# Side-chain changes in a minibinder against an outer membrane β-barrel protein

The target is an outer membrane protein beta-barrel domain-containing protein from a Saprospiraceae bacterium.

Target sequence: MRFSYTQILIVAFFLLSYFNASAQFQFGGGMKFNTNNQFKALGLNAKIGKDISEKFDINVDVAYYLATKASWSFDFNLHYRLFNLDDKLILNPTAGINFTRTDFDKDSNSVLNNSLNLGVSLRVPTDKYTYYIEPQWILDNGQFVFSVGVLYPTISR

Starting binder sequence: SYDAIGNILLGMVRYTVKNAKEQGVELEYIILFLELFINIFKAAGFDKQAKKLEKVLEEVKKEYNQ

Predicted complex (target, then binder):
């Protein structure tokens, strides 16, 4: 069964809305590097995240890559807070879905590719905000994405 | 070990910088990327790795100022 893009966006919107009533909302952004041969480029991203429990959070991440042709990615990720290393680094195994849109031509629909992804979000909380480093493997085509940035407000250690 | 995590992350950053240069990403963006990582490494206590990245940053800055 294939979901339309509209259905996926509606589901993501309802999930985000559902969680907004019970837990802290976060946003931030940073930079990404995608190793896809057609991109192989640095991008800028924005994140919106929400805690769903003490152990789980979700986020939505939209990235724009600084490449010859405009390309966007959308990630919906679930993070599990596993433990705090050395009281400095919170390890969060991550699983999610990546959608990458590439605008190759002017006369047809954009190519939208989807894939499952696996990775980890390494989080370093400070007084005001939390830094993150997120290595991520997009399973289709073996793409590696390496993200870095900040989330506000900060999380507890 | 904790230091091993820092070394793995350092390798990923070096790979990213190398590939960004090969793709023709403007050095200004590579500098911002490195500065962000250096700050994170210091905050996380990866001091050895932060110092190694500072050397990479200085090399890229030297290149940029040419």
């Amino acid at each position: 069964m294939r979901f339309s893009y509209t259905q996926i966006l509606i589901v993501a919107f309802f999930l985000l809305s559902y969680f907004n009533a019970s837990a802290q909302f976060q946003f931030g952004g940073g930079m990404k590097f995608n190793t896809n041969n057609q991109f192989k480029a640095l991008g800028l991203n924005a994140k919106i995240g929400k805690d769903i429990s003490e152990k789980f959070d979700i986020n939505v991440d939209v990235a724009y890559y600084l490449a010859t042709k405009a390309s966007w990615s959308f990630d919906f990720n679930l993070h599990y807070r596993l433990f705090n290393l050395d009281d400095k680094l919170i390890l969060n195994p991550t699983a999610g879905i990546n959608f990458t849109r590439t605008d190759f031509d002017k006369d047809s629909n954009s190519v939208l590719n989807n894939s499952l992804n696996l990775g980890v979000s390494l989080r370093v909380p400070t007084d005001k905000y939390t830094y993150y480093i997120e290595p991520q493997w997009i399973l289709d085509n073996g793409q590696f994405v390496f993200s870095v940035g900040v989330l506000y407000p900060t999380i507890s250690r | 070990s904790y230091d091993a995590i820092g070394n793995i992350l350092l390798g990923m950053v070096r790979y990213t910088v190398k590939n960004a240069k090969e793709q023709g990403v403007e050095l200004e963006y590579i500098i911002l990327f490195l500065e962000l990582f250096i700050n994170i490494f210091k905050a996380a206590g990866f001091d050895k790795q932060a110092k190694k990245l500072e050397k990479v940053l200085e090399e890229v800055k030297k290149e940029y100022n040419q």

All structures and effects on binding described here are computational estimates, and none has been tested by experiment.

## 1. I40M

The first variant makes the change I40M in the binder's second helix, where isoleucine packs against target Y131, I133 and V148. Computed binding is essentially unchanged, and the starting design remains the parent. Methionine keeps Y131 and I133 and trades V148 for V124, suggesting that this hydrophobic patch accepts more than one shape of nonpolar side chain.

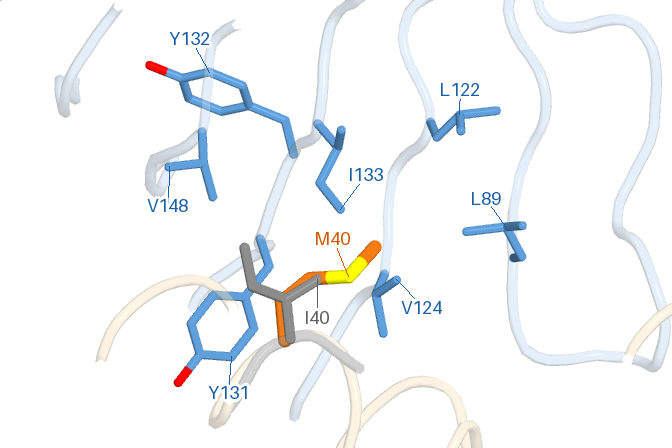
I40M near target V124, Y131, I133 and V148, with the old side chain in gray, the new one in orange and target residues in blue. In every panel, a dashed line is a polar contact in that particular model; the text follows the consensus of the predictions, so the two can differ.

## 2. V13R

V13R replaces a valine in the binder's first helix that rests on target F146. The modelled interface deteriorates sharply, and the change is discarded. The binder can no longer be placed reliably, probably because a long, charged side chain is hard to accommodate against this nonpolar surface.

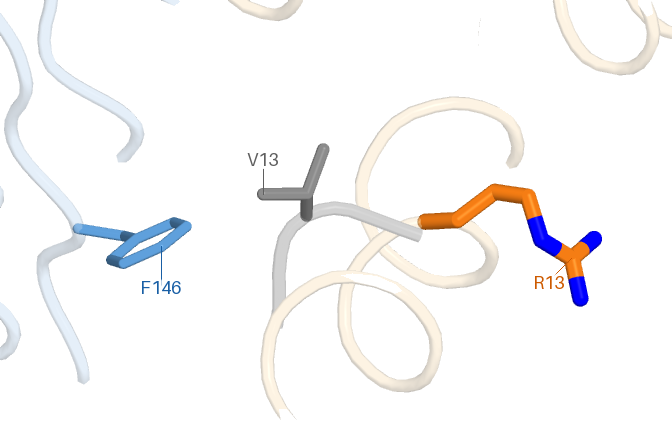
V13R beside target F146, with the variant superimposed on the parent's pose.

## 3. F46W

F46W enlarges a binder loop residue that contacts target L89. Computed binding goes up, and this variant becomes the parent. Tryptophan also lies against L89, which its broader ring may cover better. Elsewhere, binder Y2 gains a hydrogen bond to the backbone of target L85, while binder A20 loses target F33, among other small rearrangements.

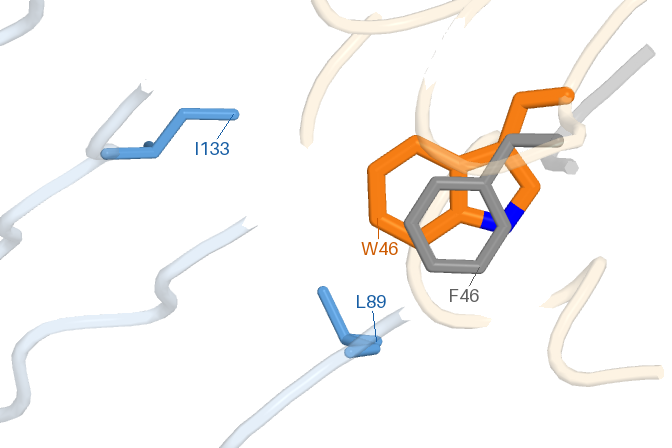
F46W with target L89 and I133.

## 4. A20M

A20M lengthens a first-helix residue that has no stable target contact in the parent. The modelled interface improves greatly, and the change is carried forward. Methionine reaches target F33, plausibly filling space that alanine leaves empty with a flexible, nonpolar chain suited to an aromatic ring. Binder L9 and Y29 also regain target L122 and L42, respectively.

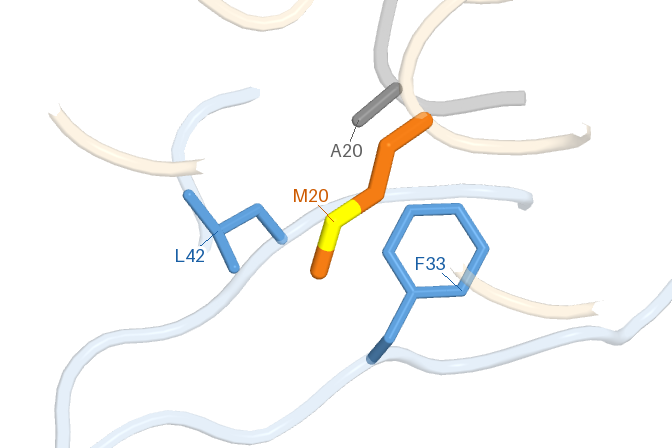
A20M with target F33 and L42.

## 5. V13T, L32A, F37T and N39D

This variant combines V13T in the first helix with L32A, F37T and N39D in the second. In the parent, V13 contacts target F146, L32 contacts M31, F37 covers I133, F146 and V148, and N39 meets Y131.

Computed binding rises, and all four changes enter the parent. A32 and D39 keep their partners, whereas T13 only grazes F146 and T37 only grazes V148. Binder M12, T16 and I40 gain contacts with target P135, F146 and V148, respectively. Smaller side chains may let their neighbours settle closer, but no single change can be credited.

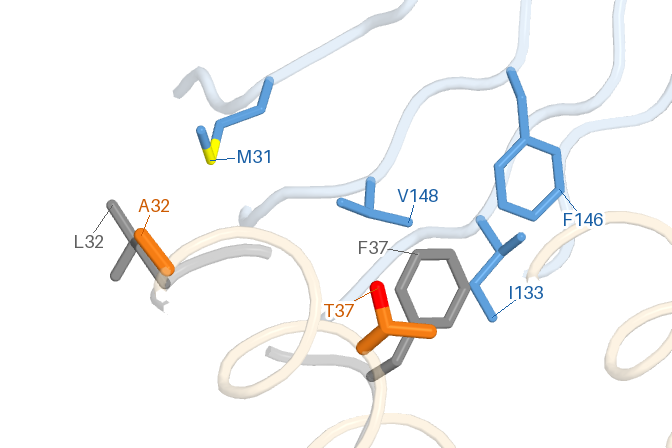
F37T and L32A with target M31, I133, F146 and V148.

## 6. Y15H

Y15H alters a first-helix tyrosine that brushes target T35. The modelled interface holds steady, so the parent is retained. Histidine makes no lasting contact, which suggests that the tyrosine's light touch contributes little.

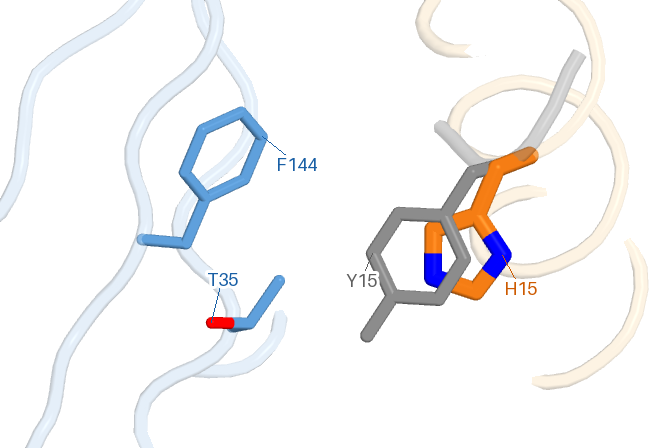
Y15H with target T35 and F144.

## 7. A32W

A32W places a large ring in the second helix, where alanine contacts target M31. Computed binding hardly moves, and the change is not adopted. Tryptophan keeps M31, adds target I8 and hydrogen-bonds to the backbone of target F3. There appears to be room here, but the added contacts do not explain why no benefit follows.

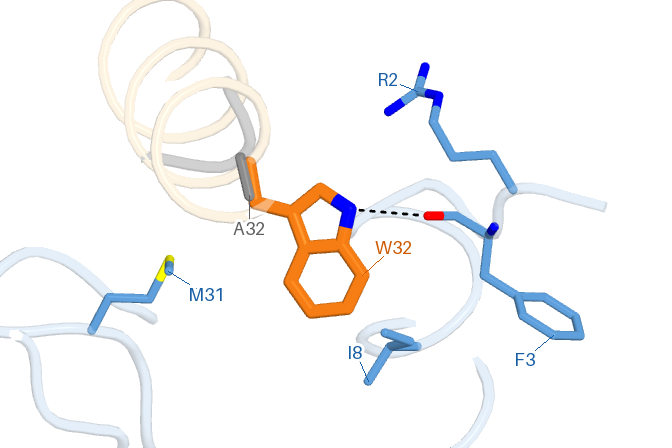
A32W with target F3, I8 and M31.

## 8. Y2A, L9G, L36R and A43E

The changes Y2A, L9G, L36R and A43E span the binder's opening loop and both helices. Y2 packs against target L85 and hydrogen-bonds to its backbone, L9 contacts L122 and I133, L36 contacts Y131 and V148, and A43 meets Y131.

Computed binding drops steeply, and the set is rejected. No dependable binding arrangement emerges. Stripping two side chains while adding charges against a largely nonpolar patch is a likely cause, and glycine may also loosen the first helix, but these effects cannot be separated.

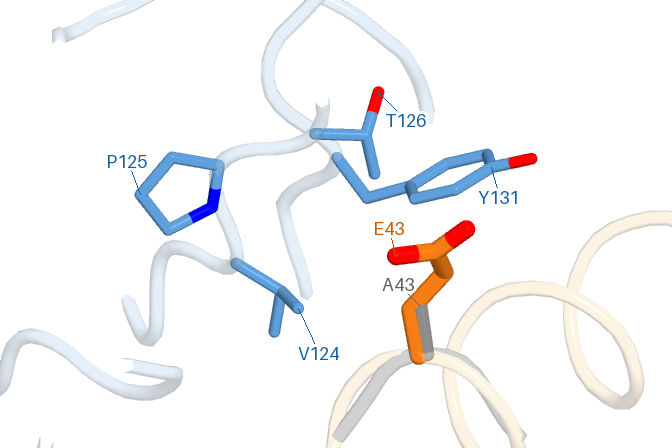
A43E near target V124, T126 and Y131, with the variant overlaid on the parent's pose.

## 9. Y29N, L36F, A43D and G45I

Y29N, L36F and A43D alter the second helix, and G45I the following loop. Y29 spans target M31, L42 and L66, L36 lies on Y131 and V148, A43 touches Y131, and G45 has no consistent partner.

The modelled interface deteriorates severely, and the parent stands. The binder's position becomes uncertain. Losing the broad tyrosine ring and placing a charge beside target Y131 could both contribute, as could replacing a flexible loop glycine.

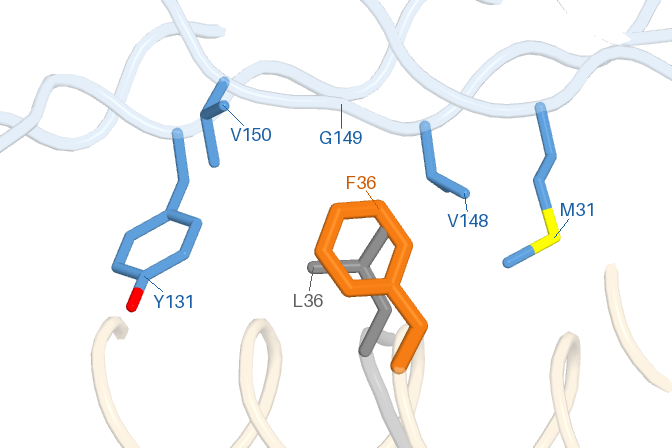
L36F with target M31, Y131, V148 and G149.

## 10. T16D

T16D introduces a negative charge into the first helix, where threonine contacts target F33 and F146. Computed binding stays about level, and threonine is kept. Aspartate retains F33 but loses F146, while binder M20 gains target L42 and binder L9 loses target L122. This site evidently tolerates a short charged residue, perhaps because it remains partly exposed.

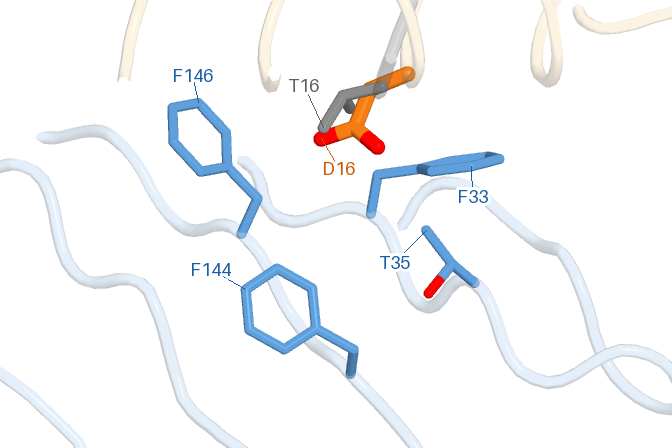
T16D with target F33, T35, F144 and F146.

## 11. T13I, Y29Q, L36F and A43W

T13I in the first helix accompanies Y29Q, L36F and A43W in the second. In the parent, T13 skims target F146, Y29 covers M31, L42 and L66, L36 contacts Y131 and V148, and A43 contacts Y131.

Computed binding goes down markedly, and none of the changes is kept. I13 packs against F146, F36 adds M31 and G149, and W43 adds T126. Q29 holds only L42, with a hydrogen bond to its backbone. The binder shifts, losing the hydrogen bond from its N19 to target K40 and the contacts of its V25 and A32. The bulkier residues may displace the helix, although losing Y29 could matter as much.

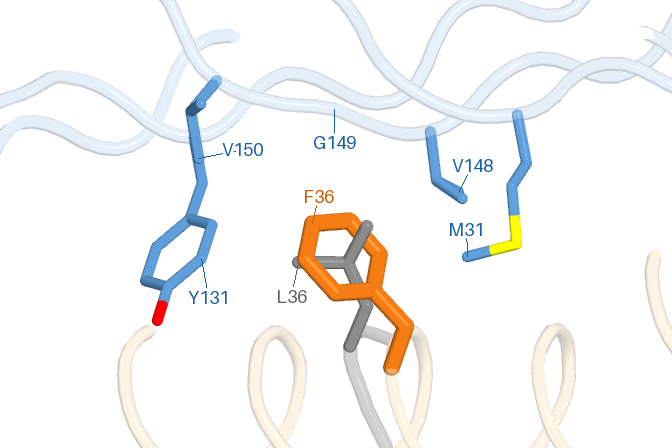
L36F beside target M31, Y131, V148 and G149.

## 12. A44T

A44T modifies the end of the second helix, where alanine sits against target V124. The modelled interface deteriorates, so alanine stays. Threonine makes only glancing contact with target K88, L89 and V124, and a new salt bridge between binder E22 and target K40 does not compensate. A branched, polar side chain probably fits this spot less snugly than a methyl group.

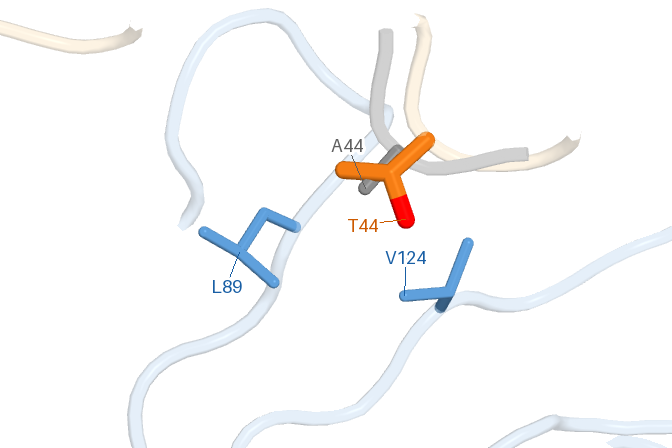
A44T with target L89 and V124.

## 13. L9F, Y15I, V25F and I40R

This variant carries L9F and Y15I in the first helix, V25F in the connecting loop and I40R in the second helix. L9 contacts target L122 and I133, Y15 brushes T35, V25 rests on L42, and I40 covers Y131, I133 and V148.

Computed binding falls heavily, leaving the parent in place. The modelled complex has no trustworthy orientation. I40R is a natural suspect because it puts a charge where isoleucine and methionine both fit, but it is not tested alone.

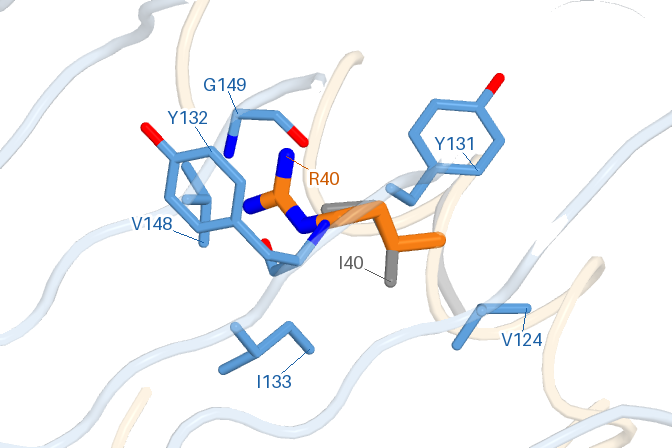
I40R near target V124, Y131, I133 and V148, with the variant superimposed on the parent's pose.

## 14. V25Y

V25Y enlarges the residue between the helices that contacts target L42. The modelled interface is neither better nor worse, and the change is set aside. Tyrosine packs against target A41, L42 and L66 and hydrogen-bonds to the backbones of L42 and L66. These gains may be offset as binder L9 loses target L122 and binder T16 loses target F146.

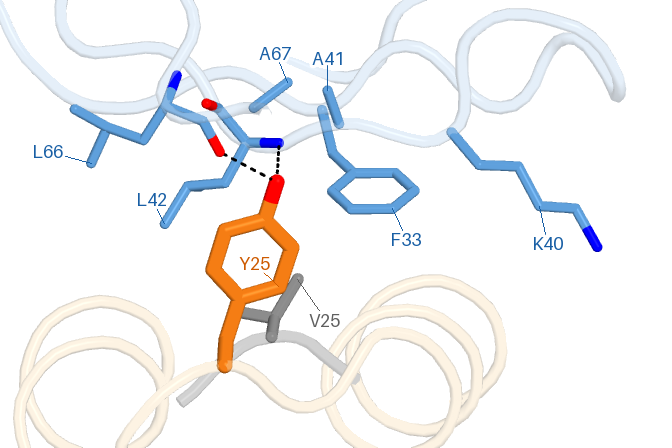
V25Y with target A41, L42 and L66.

## 15. Y2R, I5L, A32I and L36A

Y2R and I5L lie near the binder's N-terminus, and A32I and L36A in its second helix. Y2 packs and hydrogen-bonds at target L85, I5 grazes L85, L89 and L122, A32 touches M31, and L36 contacts Y131 and V148.

Computed binding goes down, and the parent is retained. R2 exchanges L85 for a salt bridge with target D86, L5 packs against L122, and I32 keeps M31. A36 has no persistent contact, and binder D39 loses target Y131. Lost packing at L85 and Y131 may outweigh the new charge pairing, though the individual contributions are unknown.

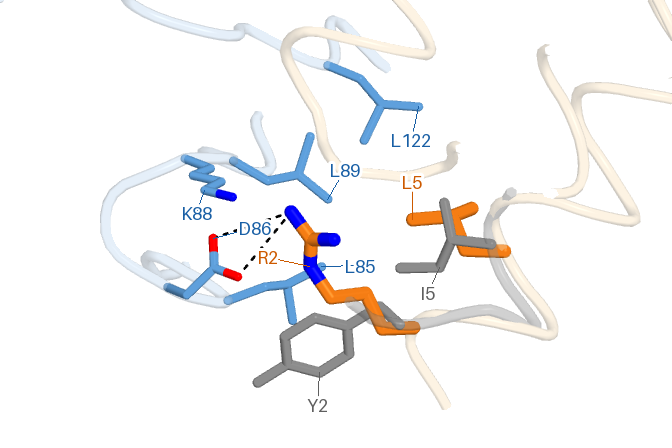
Y2R and I5L with target L85, D86, L89 and L122.

## 16. T37I

T37I replaces a second-helix threonine that lightly touches target V148. Computed binding is much the same, and threonine remains. Isoleucine contacts target I133, F146 and V148, as the original phenylalanine does, while binder D39 loses target Y131. Filling this space therefore seems optional.

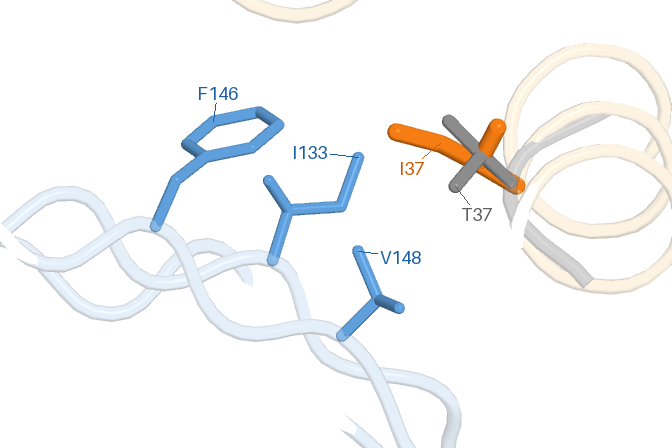
T37I with target I133, F146 and V148.

## The final design and the target's preferences

The best design is variant 5, which carries V13T, A20M, L32A, F37T, N39D and F46W. Its interface is predicted with confidence, and its computed binding is far above that of the starting design.

Final binder sequence: SYDAIGNILLGMTRYTVKNMKEQGVELEYIIAFLELTIDIFKAAGWDKQAKKLEKVLEEVKKEYNQ

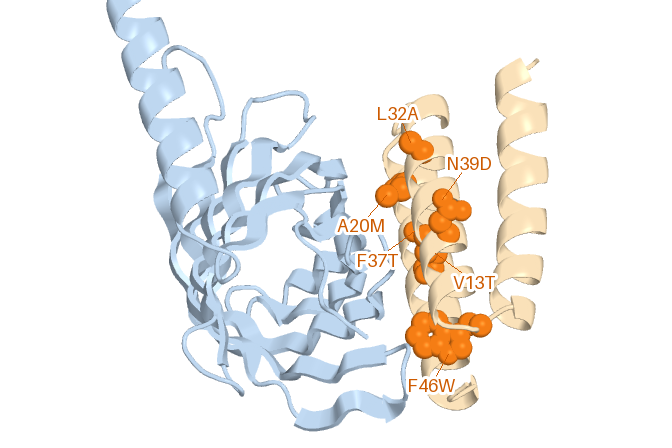
The final complex, with the target in pale blue, the binder in pale orange and side chains that differ from the start as orange spheres.

The predictions favor broad nonpolar packing across the target's strands. The clearest gains come from methionine at binder position 20, against target F33, and tryptophan at 46, against target L89. Binder L9, M12, F33, L36 and I40 supply hydrophobic side chains to the surface around target Y131, I133, F146 and V148. Binder Y2 and Y29 provide aromatic rings at target L85 and at target M31, L42 and L66, respectively, although the evidence for keeping them comes only from combined changes.

The models prefer alanine to threonine at binder position 44 and accept a small residue at 13, while positions 15, 16, 25, 32 and 37 allow some variety. They disfavor arginine at 13 and, less certainly, charges at 36, 40 and 43 or the loss of side-chain packing at 2, 9, 29 and 36. Added contacts and salt bridges do not by themselves raise computed binding, so the predictions favor filling gaps while preserving the existing fit of both helices.